# A nanobody against Campylobacter beta-lactamase

The surface this nanobody covered on Campylobacter beta-lactamase was mostly helical, with aspartates and glutamates spread among amides, leucines and aromatic rings. None of these binders was made or assayed; every structure and outcome was computed.

The target sequence was: MKKIVFLALILSLASGFDIDDYDRGNEALNAGDYATAYEIFYDGCEQKDVLSCEALGDMFVNEEINEQMDSDLKKHSNIELGVSYFMKSCDLGYQNACDDVMSLKDDLNITLPSGVYENAKARYDELFEEFKEQEANKTVEEEESKAKK

The starting nanobody was: QVQLVESGGGSVQAGGSLRLSCAASGQKRRLKNMGWFRQAPGKEREGVAALLGSPVSTYYADSVKGRFTVSLDNAKNTVYLQMNSLKPEDTALYYCAASNRGGTILYFLKNPDYWGQGTQVTVSA

Folding the sequences together gives this model.
């Protein structure tokens, strides 16, 4: 009986924003190429990549974006835009971005708009409870598996 | 200037435990990524354990999973490495590392922004 070697044509599927794109954004940041980093993270955030939304918020807070890159700075402060992108990431389920919002008040003593700190905290706690439930379910499954062996 | 100062290294018999500490200072906001690397004599430095953003995003090298636990005390700006069931092959200089920015585990393992000076861990057979 001959085995047929199946040659699969591996197609490079065009996908949306992925982790390699996010890492290119970080490489641009590390090189001080803020225009490239902004474009990458803006595109990722528009595609609901939570890491890119957080990174974009960080770039605003660190004043790495200017009015030529994003004209919203003509009408909004760096902090306002930073908080907006952090909250977008937080709302999409990235717990670290919820913490970023809180850190502006906790670490920098920045006054946040009414309710923003409390909303970030509530979402943070909600995501933490989801994590705890997942870990508890994993432990039960492991104990049941041991008991049956 | 962000500074990372490790402590808690020492000598222990195989099967023992140690707890390493890394205190961060000089940062404006809490650091986003913090973790531990080690370098054994004659080997390349390797990532051991890390917290990526919040505590629920963790990394462990396969060689330490189930034995080591990384944790953070935000009030003290201090990351810990609890090392249990230590083996002679865990003998190394242990470094704390951190970054201002978020990122993937792969990016953090390649390019942390800040390094501590290291603390020696020696595990006798």
């Amino acid at each position: 009986m001959k085995k047929i070697v199946f040659l699969a044509l591996i197609l490079s599927l065009a996908s949306g924003f992925d982790i390699d794109d996010y890492d290119r954004g970080n490489e641009a940041l590390n090189a001080g190429d803020y225009a490239t980093a902004y474009e990458i993270f803006y595109d990722g955030c528009e595609q609901k990549d939570v890491l890119s939304c957080e990174a974009l918020g960080d770039m605003f807070v660190n004043e790495e974006i200017n009015e030529q890159m994003d004209s919203d700075l003509k009408k909004h402060s760096n902090i306002e835009l930073g908080v907006s992108y952090f909250m977008k990431s937080c709302d999409l389920g990235y717990q670290n971005a919820c913490d970023d919002v809180m850190s502006l008040k906790d670490d920098l003593n920045i006054t946040l708009p009414s309710g923003v700190y409390e909303n970030a905290k509530a979402r943070y706690d909600e995501l933490f409870e989801e994590f705890k439930e997942q870990e508890a379910n994993k432990t039960v499954e492991e104990e049941e598996s041991k008991a049956k062996k | 200037q962000v500074q990372l100062v490790e402590s808690g290294g020492g000598s222990v018999q195989a099967g023992g435990s140690l707890r390493l500490s890394c205190a961060a200072s000089g940062q404006k906001r809490r650091l986003k990524n913090m973790g531990w690397f080690r370098q054994a004599p004659g080997k390349e430095r390797e990532g051991v354990a890390a917290l990526l953003g919040s505590p629920v995003s963790t990394y462990y090298a396969d060689s330490v999973k189930g034995r080591f636990t990384v944790s953070l005390d935000n009030a003290k700006n201090t990351v810990y490495l609890q090392m249990n069931s230590l083996k002679p092959e865990d003998t190394a200089l242990y470094y704390c590392a951190a970054s201002n920015r978020g990122g993937t585990i792969l990016y953090f393992l390649k390019n942390p922004d800040y390094w501590g000076q290291g603390t020696q861990v020696t595990v006798s057979a």

Residues were numbered sequentially along each chain, without an antibody scheme. A script chose the replacements, always building on the best design so far.

## The loops against the helices

The first variant had leucine in place of Arg29, serine in place of Thr104 and alanine in place of Pro112. The modelled interaction got much weaker. In CDR1, Arg29 had formed salt bridges with target Asp58 and Asp100, whereas leucine only grazed the surface. Lost charge pairing was a likely cause, though Ser104 also gave up packing against target Tyr22.

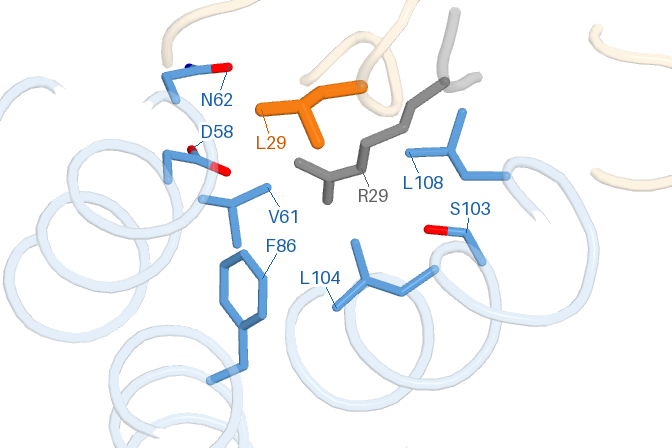
Leucine (orange) in place of Arg29 (gray), with target residues in blue, including Asp58, Ser103 and Leu108. The close-ups each come from a single predicted structure, whose polar contacts are dashed; only those that persist from model to model count as bonds in the text.

Next came glutamine in place of Gly53, methionine in place of Pro55 and alanine in place of Gly102, which the calculation disfavored. In CDR2, Gln53 gained packing against target Tyr94, while Met55 found no lasting partner; Ala102 made only glancing contacts. These changes did not explain the decline.

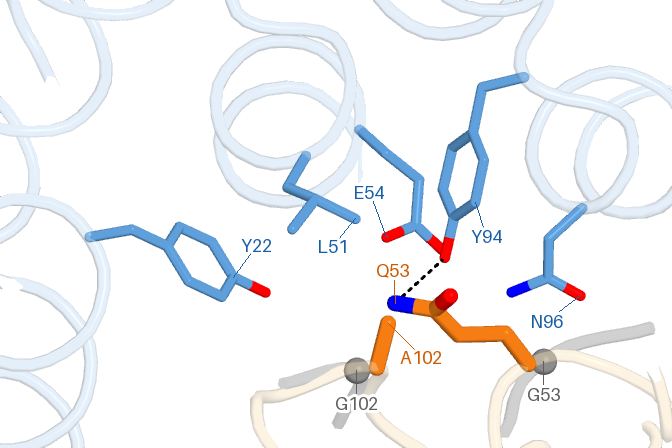
Alanine in place of Gly102 and glutamine in place of Gly53, with target Tyr22, Glu54, Tyr94 and Asn96.

Phenylalanine in place of Thr104, in CDR3, was predicted to be very harmful. Threonine had rested against target Ile19 and Tyr22 while hydrogen bonding to Asp23. The variant could not be placed reliably, so crowding by the ring remained a guess.

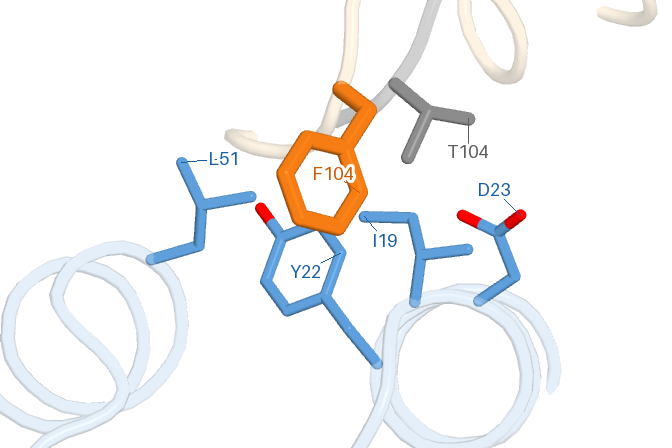
Phenylalanine in place of Thr104, overlaid on the earlier pose, with target Ile19, Tyr22 and Asp23.

With tyrosine in place of both Ser57 and Gly103, the modelled interaction got stronger, and both were kept. Tyr103 lay against target Asn26 and hydrogen bonded to Asn30, while the backbone bond to target Tyr22 passed from binder position 103 to Gly102. Tyr57 had no stable contact, although neither replacement was tried alone.

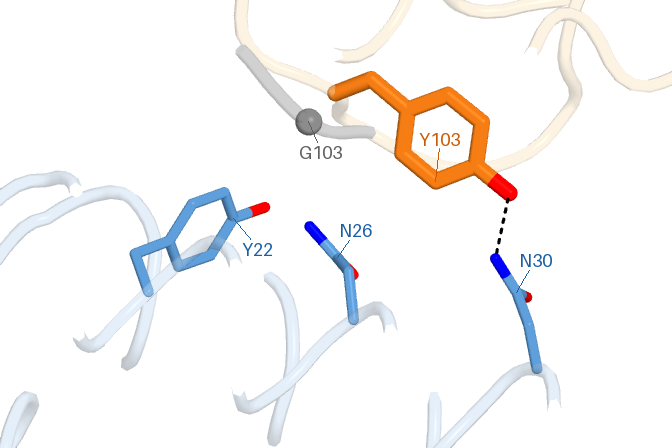
Tyrosine in place of Gly103, with target Tyr22, Asn26 and Asn30.

Serine in place of Arg30, methionine in place of Val56 and phenylalanine in place of Tyr103 were together strongly disfavored by the calculation. No dependable pose emerged. Serine could not reproduce arginine's salt bridges to target Asp99, Asp106 and Asp107, and phenylalanine lacked tyrosine's hydroxyl, so several losses may have combined.

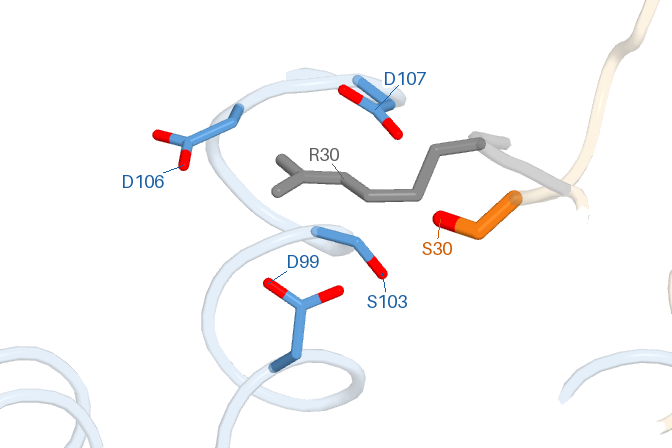
Serine in place of Arg30, overlaid on the earlier pose, with target Asp99, Asp106 and Asp107.

## CDR3 and CDR2

Asparagine in place of Gly102 was predicted to be helpful and joined the best design so far. Its backbone still bonded to target Tyr22 and now also to Asn26, while its amide hydrogen bonded to Glu54 and Tyr94. It probably satisfied polar groups that glycine could not reach.

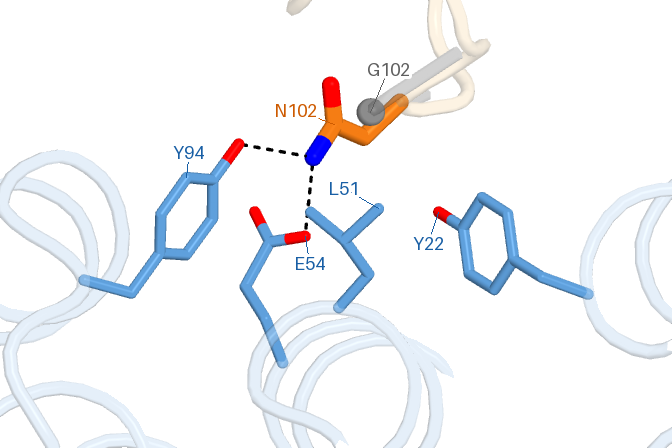
Asparagine in place of Gly102, with target Tyr22, Glu54 and Tyr94.

Another variant put phenylalanine in place of both Pro55 and Tyr107, and threonine in place of Asn100. The modelled interaction weakened sharply. Phe107 added packing against target Asn26, but neither Phe55 nor Thr100 engaged the target steadily. CDR2 lost hydrogen bonds to target Gln95 and Asn96 and packing against Phe128, suggesting a disturbed loop.

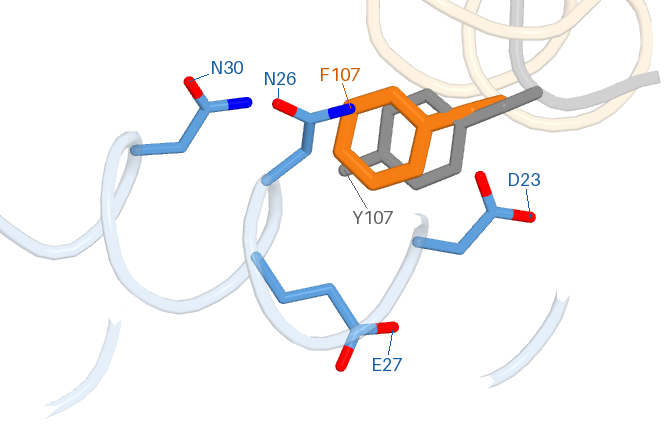
Phenylalanine in place of Tyr107, with target Asp23, Asn26, Glu27 and Asn30.

Isoleucine in place of Val56, alanine in place of Thr58 and phenylalanine in place of Asn102 were predicted to be harmful together. Phe102 kept the backbone bonds but traded hydrogen bonds with target Glu54 and Tyr94 for packing against Tyr22 and Leu51, perhaps a poor exchange beside a carboxylate. Ile56 also lost contact with target Phe128.

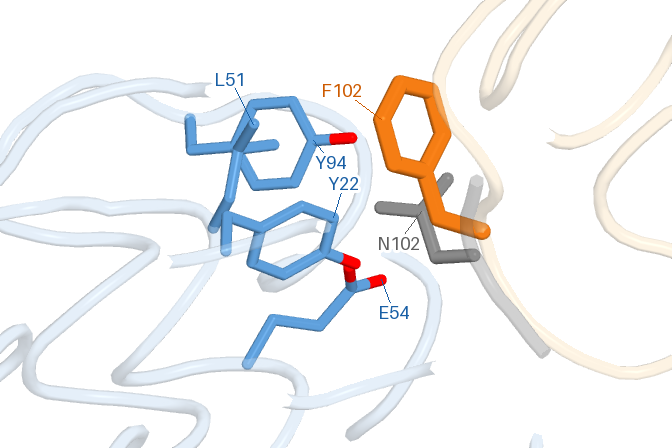
Phenylalanine in place of Asn102, with target Tyr22, Leu51, Glu54 and Tyr94.

Phenylalanine in place of both Pro55 and Tyr107 then returned, with glycine in place of Val56. The calculation favored this variant, and all three replacements were carried forward. The pose shifted, and Phe55 settled against target Gln95, Tyr124, Leu127, Phe128 and Phe131, a largely hydrophobic patch that proline had only brushed. Phe107 lay along target Asp23, Asn26, Glu27 and Asn30. Why did the same rings fare differently this time? Glycine may have let CDR2 bend to seat Phe55, but retaining binder Asn100 could also have mattered.

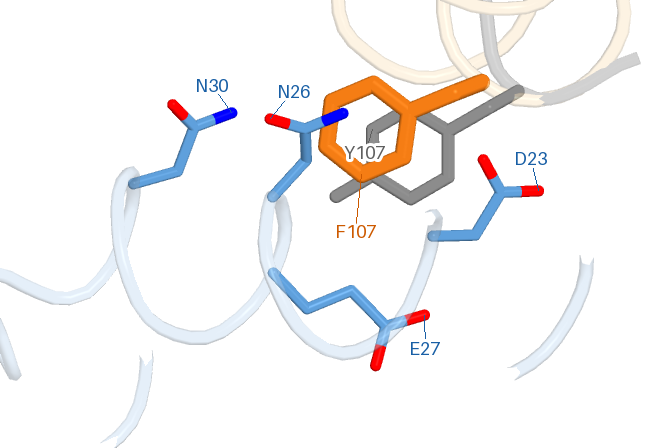
Phenylalanine in place of Tyr107, alongside target Asp23, Asn26, Glu27 and Asn30.

Valine in place of Phe55 made the modelled interaction weaker. It kept packing against target Gln95 but lost Tyr124, Leu127, Phe128 and Phe131. This single replacement suggested that the patch needed reach as well as hydrophobicity.

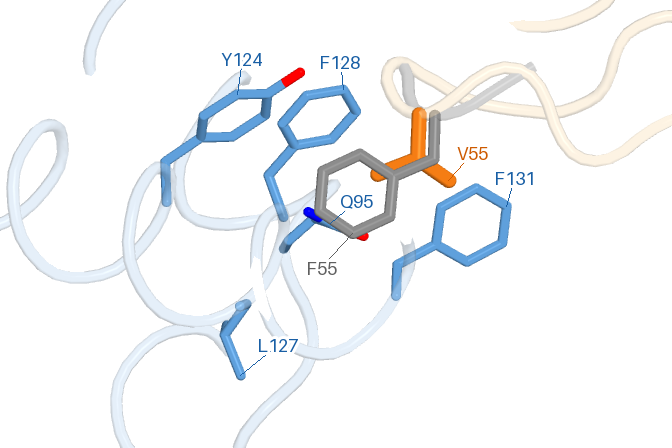
Valine in place of Phe55, with target Gln95, Tyr124, Leu127, Phe128 and Phe131.

Valine in place of Asn102 was disfavored by the calculation. The backbone bond to target Tyr22 survived, but the side-chain hydrogen bonds, in this pose to Glu54 and Asn96, disappeared. That pointed to the amide as asparagine's useful feature.

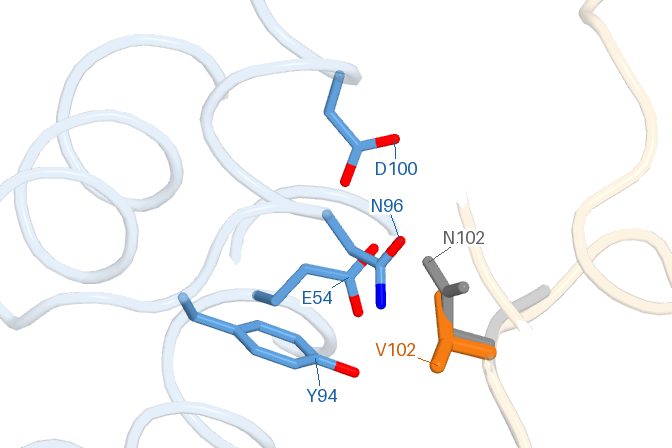
Valine in place of Asn102, with target Glu54, Tyr94 and Asn96.

## The acidic surface and its flanks

With threonine in place of Arg30, the modelled interaction became far weaker. The salt bridges to target Asp99, Asp106 and Asp107 gave way to a faint contact with Asp107. A short, neutral side chain apparently could neither span this acidic cluster nor offset its charge.

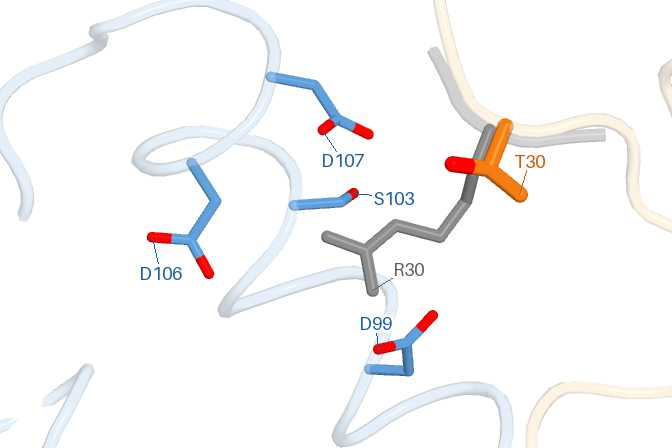
Threonine in place of Arg30, with target Asp99, Ser103, Asp106 and Asp107.

For histidine in place of Arg30, tyrosine in place of Leu52 and valine in place of Tyr59, the predicted harm was large. The pose was uncertain. Histidine, shorter and mostly uncharged, probably suited the target's aspartates poorly. The other two positions had lacked stable contacts, but replacing them might have altered CDR2's shape.

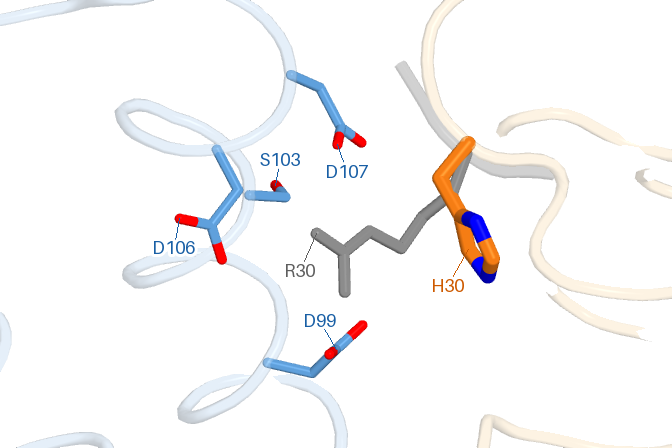
Histidine in place of Arg30, overlaid on the earlier pose, with target Asp99, Asp106 and Asp107.

Methionine in place of Arg101, in CDR3, was heavily disfavored by the calculation. It preserved packing against target Leu29 and added some against Ala55 and Asp58, but lost the salt bridges to Asp58 and Glu64. Extra packing seemingly could not make up for charge.

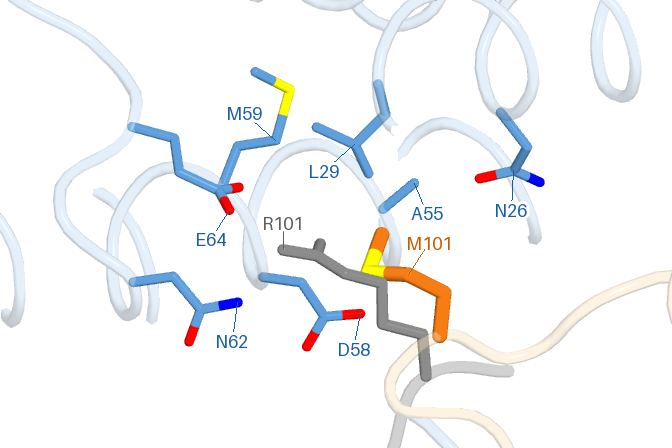
Methionine in place of Arg101, with target Leu29, Ala55, Asp58 and Glu64.

Lysine in place of Arg29, phenylalanine in place of Leu52 and asparagine in place of Ser54 weakened the modelled interaction. Lysine still paired with target Asp58 but lost Asp100 and Ser103. Asn54 hydrogen bonded to target Asp99, giving up serine's bonds to Asn96 and its packing against Asp99 and Tyr124. Either loss could have contributed; Phe52 found no regular partner.

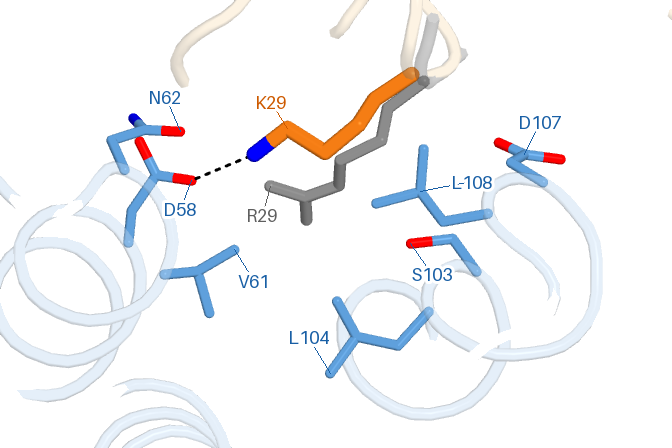
Lysine in place of Arg29, with target Asp58, Ser103 and Leu108.

Proline in place of Phe55, serine in place of Tyr57 and tyrosine in place of Phe107 restored three starting residues, and this was predicted to be harmful. The pose shifted, proline packed against only target Gln95 and Phe131, and serine lost Tyr57's contact with that same Phe131. Tyr107 hydrogen bonded to target Asn30, so reduced CDR2 packing seemed the likelier cause, though it was not isolated.

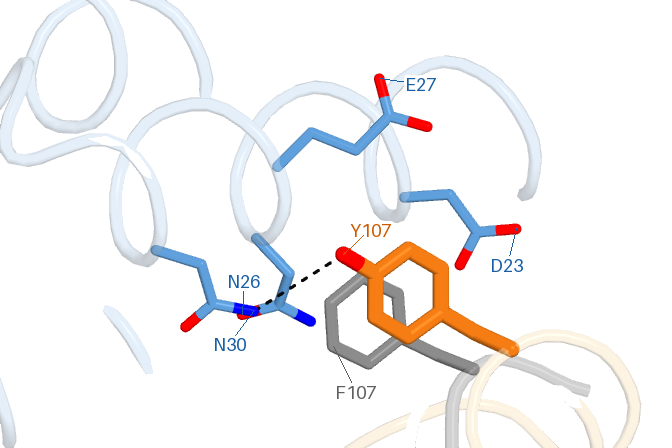
Tyrosine in place of Phe107, with target Asp23, Asn26, Glu27 and Asn30.

## The whole interface

The best design overall carried Phe55, Gly56, Tyr57, Asn102, Tyr103 and Phe107. Its interface was confidently predicted, and its modelled interaction was far stronger than the starting nanobody's.

Its sequence was: QVQLVESGGGSVQAGGSLRLSCAASGQKRRLKNMGWFRQAPGKEREGVAALLGSFGYTYYADSVKGRFTVSLDNAKNTVYLQMNSLKPEDTALYYCAASNRNYTILFFLKNPDYWGQGTQVTVSA

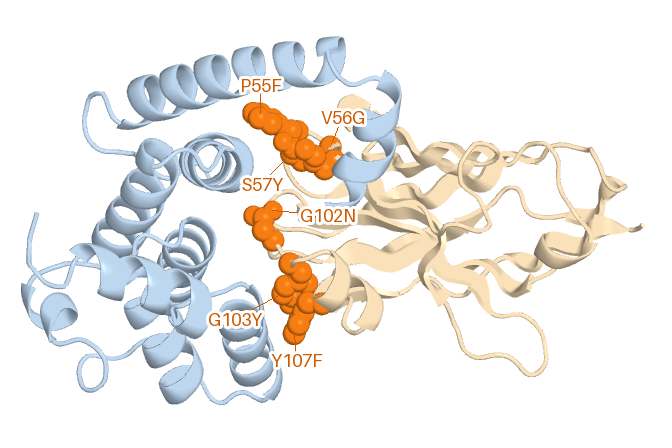
The final complex, with the target pale blue, the binder pale orange and side chains that differ from the start as orange spheres.

What did this target want? The predictions favored long, positive side chains facing its acids, namely arginines at binder positions 29, 30 and 101, with the cleanest evidence at 30 and 101. They favored a large aromatic ring at 55 for the hydrophobic patch, possibly helped by glycine at 56, and a hydrogen-bonding amide at 102 beside target Glu54. Tyrosines at 57 and 103, phenylalanine at 107 and serine at 54 had support only from combined replacements.

By the same predictions, the things to avoid were neutral residues in place of those arginines, a small side chain at 55, a hydrophobic one at 102, and a bulky ring in place of the compact, polar Thr104.